User: What is this target, and where on it does the binder sit? I have the two starting sequences.
Target sequence: MTQPQAPTNTPSDAAAYARGLLVTVRPGACVFDFDGTLVDTSTINIDAARATLADLGLTVPEPWLRQAPLADLTALRHLLLTDHGLPLPCTDAEFVHRARAHWLARTILVKPVPRVTALARRLAAAVPTAVASANDGHVVRAGLNAAGLAGLFPVLVAREHVTHLKPHPDAYLLAAAQLSQAPHRCLAFENTDEGVTAALAATMPVIDIRHRDWTVQNP
Starting design, a 67-residue minibinder: MLSDLTLTVETRRGVRRLRFRVTNRELVRLIFDIFVIFPDAVRVRMRFREVDDGDDDDDEFVILKQR

Predicted structure:
């Protein structure tokens, strides 16, 4: 079994070639998803949703809540009624206001995703970086702060900045535009099928971080 | 900032281990174009440690090629 050479030994052709490419190509940019990619929000999202419903006098089983479309109030309102007979007794704006307040009160529950955030710190030191999220901008900013990632992402594209959410490419296209980079020069990081689809639809290569071994997909 | 990088490049014909000392900018480029640089690779493991950091913990991740 033959091992590649150490740097102090005879360099390989592949190593010399790779080094040559590293010095001749302009660096790109990186675009990170928020929920489940930079930050584990699973606990805080459920706890905030439960608290919001409780304020409104509503209780649902936790397994149902874990499957619920918490980011889609039209769908949530419909499913509450059809699955539980529970009309949502407020406007969408009132629900969002309450949900945001509960989320922001619980930022201690936010956890960085260790392997992604370690890499993001290195990449942000070298190239422009952005966040592209289907979540509320106040929530994303607070979550980044709570995870110790404040200041790493000069560009933040959130729910309120785009017309169509993932799997539409809108957030990734806007992030690339704000980074002043063509989308194919950006590298996206994602943890959902919807997010991967969105990045690919934007013609942006994407790393799916969902599993222990990450996968890269190219448009 | 400099890091010591070990690449383990897996192809159908075998495994190659390569070592570099890289800046963060070079790391970005390598990740971005890993399968352009190694077109016959199916799996690449990257292990790196910051050169001036007394921390013994290495960062490591593996990237698989998708079709």
């Amino acid at each position: 079994m033959t091992q590649p050479q150490a740097p102090t030994n005879t360099p390989s052709d592949a190593a010399a070639y790779a080094r040559g490419l590293l010095v001749t190509v302009r660096p790109g940019a990186c675009v990170f998803d928020f929920d489940g990619t930079l930050v584990d929000t699973s606990t805080i999202n459920i706890d905030a949703a439960r608290a919001t419903l409780a304020d409104l006098g509503l209780t649902v089983p936790e397994p149902w809540l874990r499957q619920a479309p918490l980011a889609d109030l039209t769908a949530l309102r419909h499913l509450l009624l059809t699955d539980h007979g529970l009309p949502l007794p407020c406007t969408d704006a009132e629900f969002v206001h309450r949900a945001r307040a509960h989320w922001l009160a619980r930022t201690i529950l936010v956890k960085p995703v260790p392997r992604v955030t370690a890499l993001a710190r290195r990449l942000a030191a070298a190239v422009p970086t952005a966040v592209a999220s289907a979540n509320d901008g106040h929530v994303v900013r607070a979550g980044l702060n709570a995870a110790g990632l404040a200041g790493l992402f000069p560009v933040l594209v959130a729910r309120e900045h785009v017309t169509h959410l993932k799997p539409h490419p809108d957030a990734y296209l806007l992030a690339a535009a704000q980074l002043s980079q063509a989308p194919h020069r950006c590298l996206a990081f994602e943890n959902t099928d919807e997010g991967v689809t969105a990045a690919l639809a934007a013609t942006m290569p994407v790393i799916d971080i969902r599993h222990r071994d990450w996968t890269v997909q190219n448009p | 900032m400099l890091s010591d990088l070990t690449l383990t490049v897996e192809t159908r014909r075998g495994v190659r281990r390569l070592r570099f000392r890289v800046t963060n900018r070079e790391l970005v480029r390598l990740i971005f174009d890993i399968f352009v640089i190694f077109p016959d690779a199916v799996r690449v493991r990257m292990r790196f440690r910051e050169v001036d950091d007394g921390d013994d913990d290495d960062d490591e991740f593996v990237i698989l090629k998708q079709r």

Expert: The target is a haloacid dehalogenase superfamily protein from Streptomycetaceae, perhaps one domain of it; many members of this superfamily are phosphatases. The site combines two helical stretches (about P11 to L22 and R115 to A126) with nearby loops and strand residues such as C30, L187 and W214. Much of it is greasy, but target R19 and R122 add positive charge and D213 adds negative charge. The binder meets it with strands and one helix. No experiment stands behind any of this: the structures and all effects on binding are computed, not measured.

User: Take F20M/R21E, two mutations on the binder's second strand. What happens?

Expert: F20M/R21E outperforms the starting design in silico and becomes the working design. F20 rested against target A15 and A18, while M20 lies against target R19. R21 made a backbone hydrogen bond to target R19; E21 has only a loose contact there. The binder also resettles, with E50 and E60 gaining salt bridges to target R122 as D59 loses its own. Swapping a positive charge for a negative one near target R19 may help, but the two mutations can't be separated.

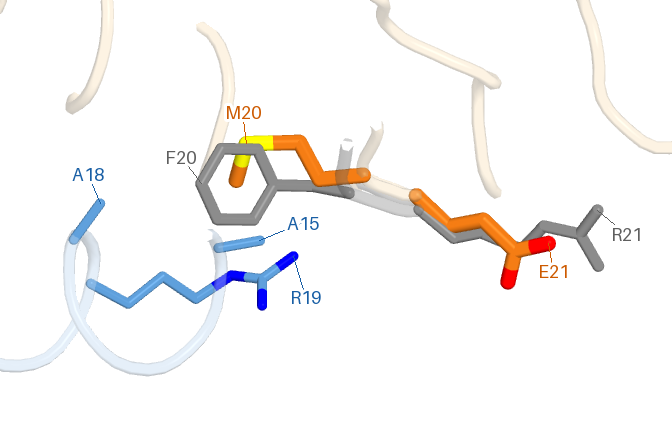
F20M/R21E near target A15, A18 and R19, with the old side chains gray, the new ones orange and the target's residues blue. Only one of the repeated predictions is pictured each time, with dashes for its possible hydrogen bonds; only those that persist from model to model count as bonds in the text.

User: Next, V28L, on the binder's helix?

Expert: With V28L, computed binding goes up, and the mutation is kept. V28 touches target P27, L123 and V127; L28 holds all three and adds C30. The larger greasy side chain probably fills this hydrophobic patch better. The cost is a neighboring contact, between binder L27 and target R122.

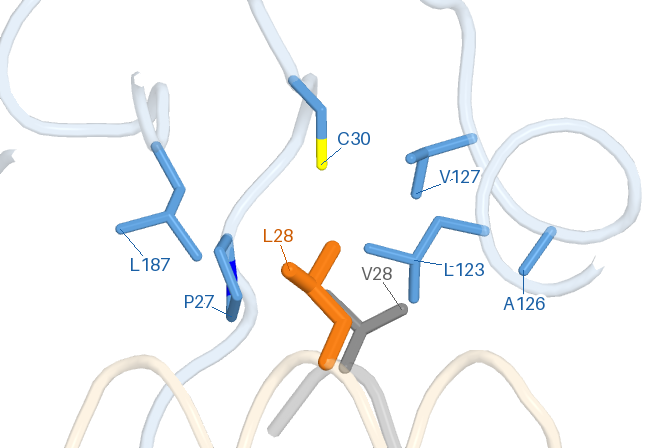
V28L, with target P27, C30, L123, A126, V127 and L187.

User: What about L28I/V42E, which changes that helix position again along with one on strand 3?

Expert: L28I/V42E is strongly disfavored by the calculation, so the working design stays as it was. I28 keeps target P27, C30 and L123 but loses V127. Position 42 has no steady target contact before or after, and K65 loses its contact with D213. Isoleucine is as greasy as leucine but differently shaped, which may matter here; still, these small losses don't explain so large a drop, nor show which mutation drives it.

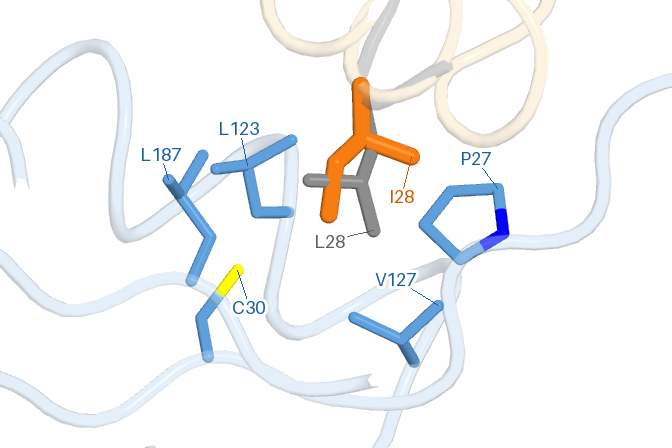
L28I, with target P27, C30, L123, V127 and L187.

User: And F32G, further along the helix?

Expert: F32G is much less likely to bind, by the model, and is dropped. F32 sits among target P27, R185, L187 and P205, whereas G32 has just a faint contact with V216. Glycine has no side chain to fill that space, the likely reason for the loss. As this is a single mutation, the drop belongs to position 32.

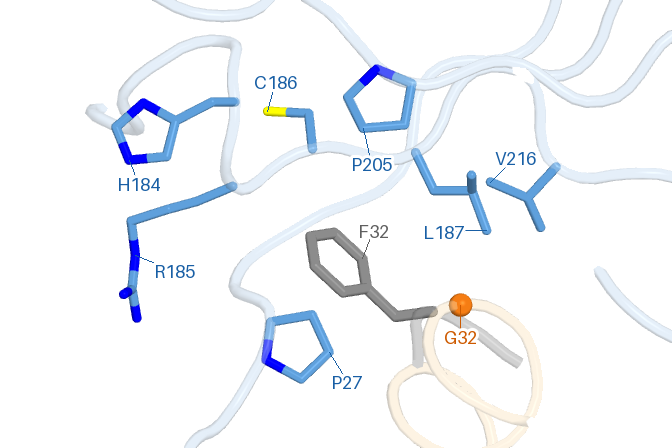
F32G, with target P27, H184, R185, C186, L187, P205 and V216.

User: How does L28M/R43H do, pairing the helix with strand 3?

Expert: L28M/R43H underperforms by a wide margin in silico, and the working design is unchanged. M28 keeps target C30, L123 and V127 but gives up P27. R43 had a salt bridge with target D213, and H43 has no steady contact at all. Losing that charge pairing is a plausible cause, though the pair leaves the blame shared. E60 also loses its salt bridge to R122.

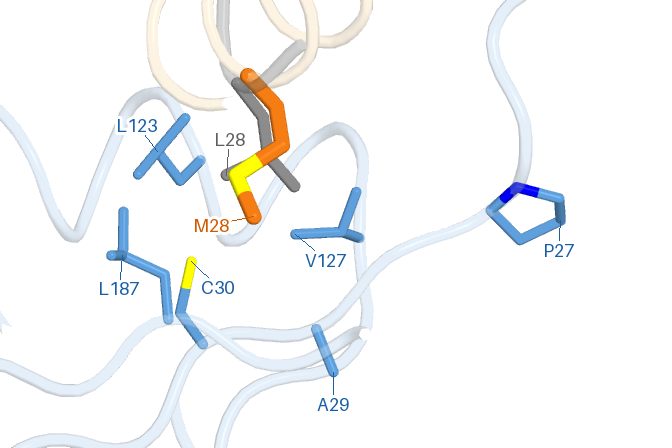
L28M, with target P27, A29, C30, L123, V127 and L187.

User: Then E60A/R67Y, on strand 4 and the tail?

Expert: E60A/R67Y is predicted to bind more weakly, and isn't carried forward. E60 bridges to target R122 and lies against A118; A60 only grazes R115. R67 touches target T215 and Q217, but Y67 has no steady contact. Alanine's lack of charge may cost something at R122, yet the whole binder also shifts, so neither mutation can be singled out.

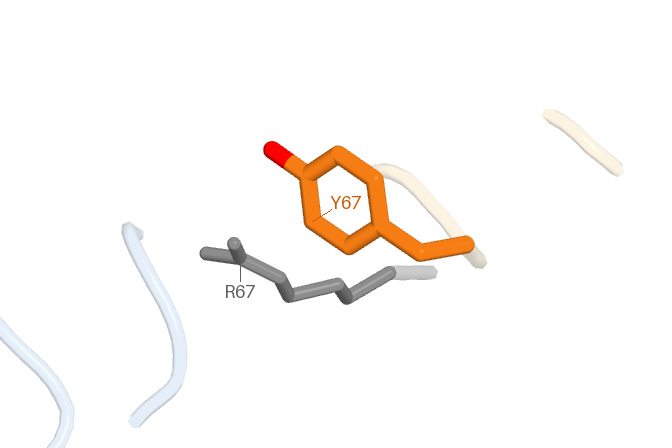
R67Y, with the old binder laid onto the new pose and no target residue close enough to be drawn.

User: What does S3D do on the first strand?

Expert: For S3D, computed binding falls sharply, and S3 stays. S3 hydrogen-bonds to target R122, and D3 replaces that with a salt bridge. On paper this suits an arginine, but the binder shifts and E60 loses its own salt bridge to R122. The two acids may be competing for one positive charge, though the contacts only partly account for the size of the fall.

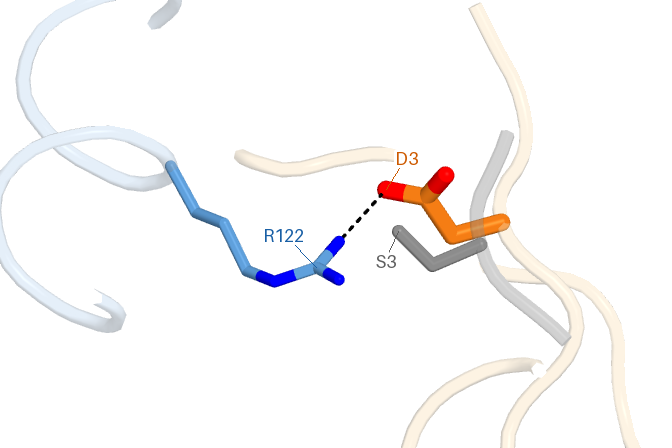
S3D beside target R122.

User: And N24T, near the start of the helix?

Expert: N24T is heavily disfavored by the calculation, leaving the working design in place. N24's side chain hydrogen-bonds to the backbone of target R122 and lies against that residue. T24 keeps the second contact but not the hydrogen bond, and its smaller side chain may not reach. The binder also shifts, and R43 loses its salt bridge to D213.

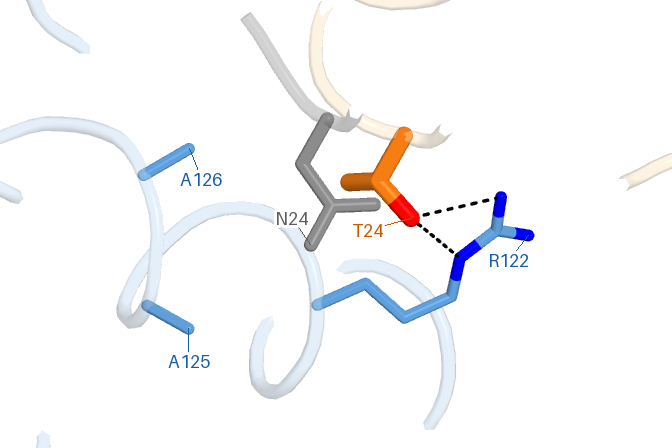
N24T, with target R122, A125 and A126.

User: R43T tests strand 3 alone. How does it fare?

Expert: R43T is predicted to bind far more weakly, so R43 remains. R43 both touches and salt-bridges target D213, while T43 makes no steady contact. Threonine carries no charge to pair with the aspartate, which probably explains much of the loss. With nothing else mutated, the effect traces to this position.

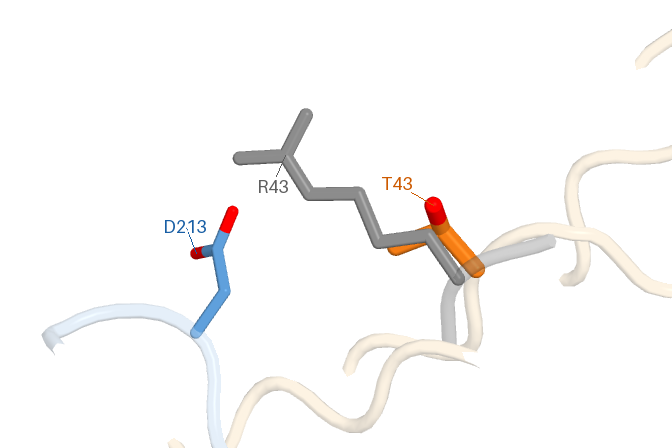
R43T beside target D213.

User: What of F32N/D33E on the helix?

Expert: F32N/D33E is far less likely to bind, by the model, and is set aside. F32 lies among target P27, R185, L187 and P205; D33 just grazes V25. The model can't place the mutated binder reliably, so there are no new contacts to read. Polar asparagine probably suits the greasy surroundings of F32 poorly, but D33E came with it.

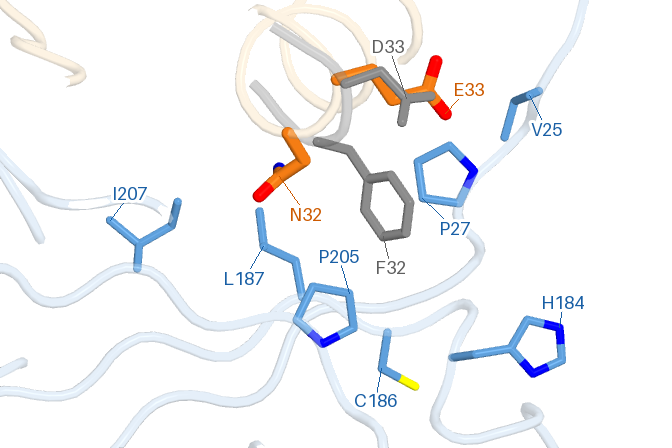
F32N/D33E laid onto the earlier design's pose, with target V25, P27, H184, C186, L187, P205 and I207.

User: And R19W/F48M, on strands 2 and 3?

Expert: R19W/F48M does much worse than the working design in silico, and neither mutation is kept. Binder residue 19 only grazes target A15 as either arginine or tryptophan, and residue 48 stays against target R122 as either phenylalanine or methionine. The losses lie elsewhere: F35 leaves V216, and E60 loses its salt bridge to R122. The contacts at the mutated positions don't explain the result.

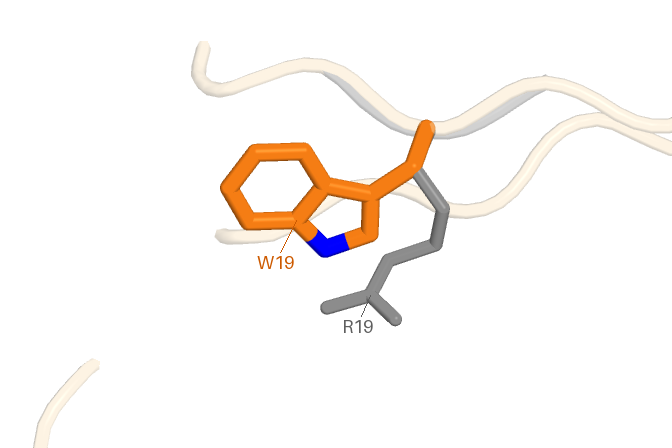
R19W, with no target residue close enough to be drawn.

User: Consider R29Y/F48V, one on the helix and one on strand 3.

Expert: R29Y/F48V is favored by the calculation and becomes the working design. R29 hydrogen-bonds to the backbone of target L22 and touches L22, V25 and P27. Y29 gives up the hydrogen bond and lies against L22, R26 and P27, where an aromatic ring may suit the mostly greasy surface. V48 keeps F48's contact with R122. The binder also shifts, with D59 taking over from E60 in the salt bridge to R122, so credit can't be divided.

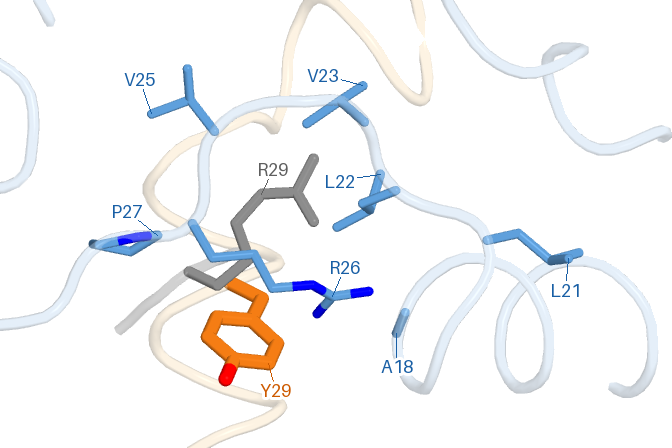
R29Y, with target A18, L21, L22, V23, V25, R26 and P27.

User: How about E21L/Y29R, which puts arginine back at 29?

Expert: With E21L/Y29R, computed binding drops steeply, and Y29 and E21 both stay. R29 now touches only target L22, losing R26 and P27. L21 keeps the backbone hydrogen bond to target R19, but leucine lacks the negative charge that may favor that arginine. Either change could be responsible.

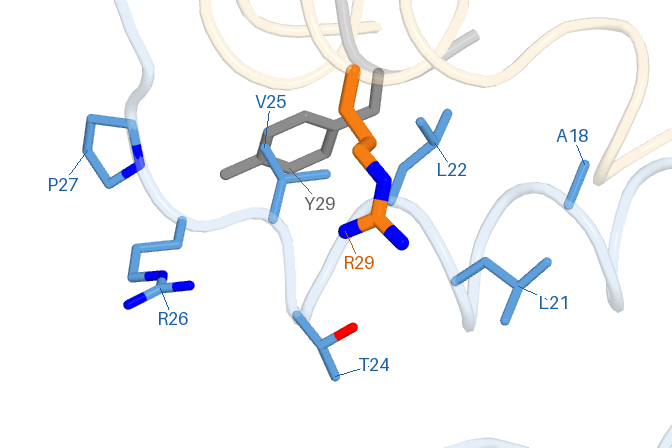
Y29R, with target A18, L21, L22, T24, V25, R26 and P27.

User: R25V/E26Y changes two neighbors on the helix. What then?

Expert: R25V/E26Y is predicted to bind much more weakly, so the working design holds. R25's side chain hydrogen-bonds to the backbone of target A126, and E26 salt-bridges target R19. Valine can't form the first and tyrosine has no charge for the second, a likely reason for the loss. The model finds no dependable placement for this variant, and the two effects remain entangled.

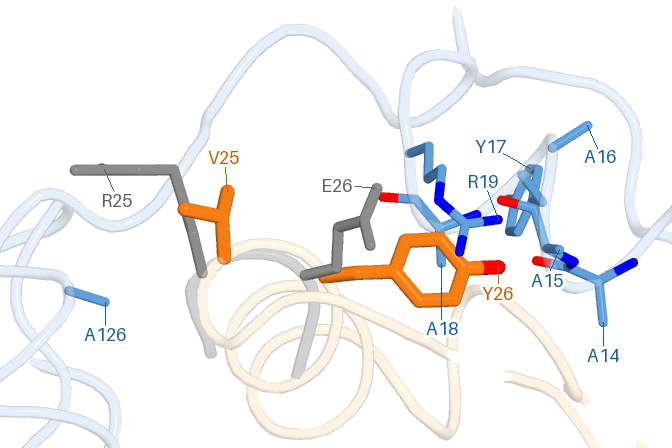
R25V/E26Y laid onto the earlier design's pose, with target A14, A15, A16, Y17, A18, R19 and A126.

User: And F32K?

Expert: F32K is strongly disfavored by the calculation, and F32 stays. In the working design F32 lies against target P27, L187 and P205. A charged lysine is probably a poor match for that greasy setting, and the model can't settle on a position for the complex. Here the mutation stands alone.

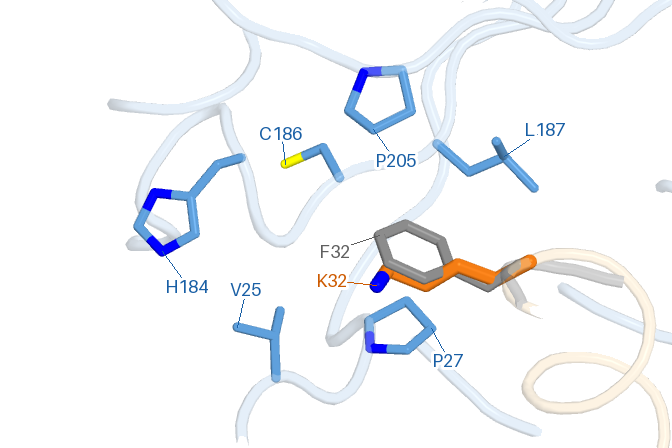
F32K laid onto the earlier design's pose, with target V25, P27, H184, C186, L187 and P205.

User: What about R25I/F38E, on the helix and the loop after it?

Expert: R25I/F38E is much less likely to bind, by the model, and isn't adopted. R25 again offers its hydrogen bond to the backbone of target A126, which isoleucine's greasy side chain can't replace. F38 has no steady target contact. The placement is again unreliable, so the loss can't be pinned on R25I alone.

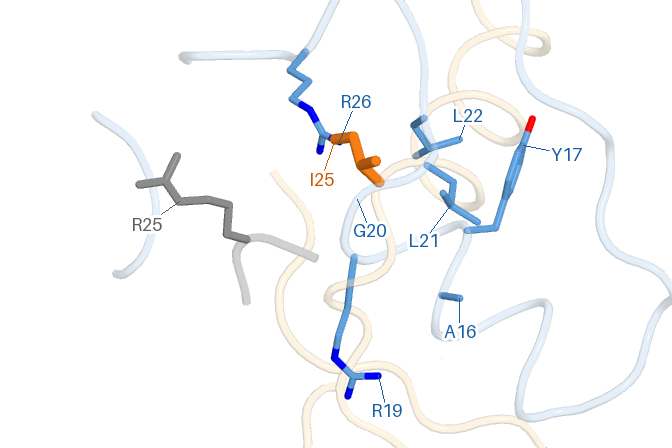
R25I laid onto the earlier design's pose, with target A16, Y17, R19, G20, L21, L22 and R26.

User: Now V62T/L64K, both on strand 4?

Expert: V62T/L64K outperforms the working design in silico and replaces it. Both positions keep their backbone-to-backbone hydrogen bonds with target W214 and their contact with D213, though K64 gives up T215. Lysine's positive charge may suit the nearby aspartate. The pair was changed together, so the gain is shared.

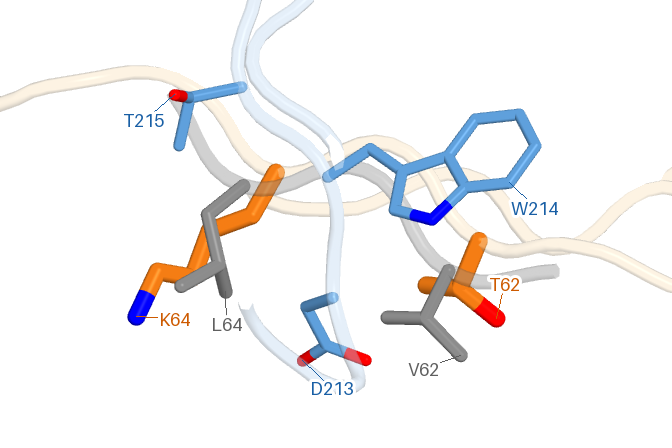
V62T/L64K, with target D213, W214 and T215.

User: And M20P/I34V?

Expert: M20P/I34V is predicted to bind far more weakly, and the working design stands. M20 lies against target R19; P20 moves to A15. Position 34 has no steady target contact either way, and L28 loses L187. Rigid proline often fits poorly in a strand, a possible cause, but I34V isn't ruled out.

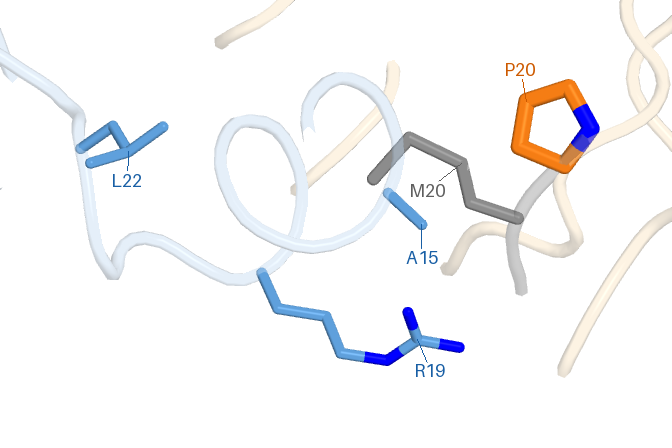
M20P, with target A15, R19 and L22.

User: Where does that leave the sequence, and how does it compare with the start?

Expert: The best design carries F20M, R21E, V28L, R29Y, F48V, V62T and L64K. It is predicted to bind much more tightly than the start, and the model is confident of its interface.
Final design: MLSDLTLTVETRRGVRRLRMEVTNRELLYLIFDIFVIFPDAVRVRMRVREVDDGDDDDDEFTIKKQR

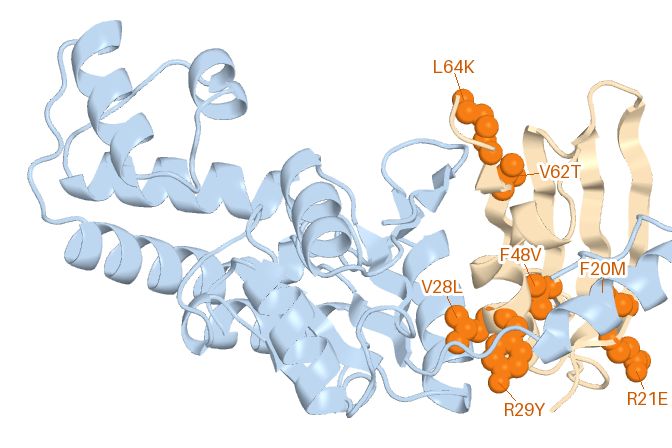
The whole final complex, target pale blue and binder pale orange, with the side chains that differ from the start as orange spheres.

User: So what does this target want from a binder?

Expert: The predictions favor a greasy helix face framed by well-placed charges. The clearest evidence comes from single mutations. Position 32 wants phenylalanine against target P27, L187 and P205; glycine and lysine both fail there. Position 28 prefers leucine to valine, while isoleucine and methionine lose only in pairs. Position 43 wants arginine for target D213, position 24 asparagine for the backbone of R122, and position 3 serine rather than aspartate.

Other lessons are less certain because mutations came together. R25 and E26 look worth keeping for target A126 and R19. Tyrosine at 29 is favored over arginine in both pairs that test it. Glutamate at 21 and lysine at 64 also belong to favored pairs, and strand 4 should keep its backbone pairing with W214.

What to avoid is a small, polar or charged residue at 32, loss of the positive charge at 43, and probably proline at 20. Nor is an extra charge automatically useful: S3D gains a salt bridge to R122, yet computed binding falls.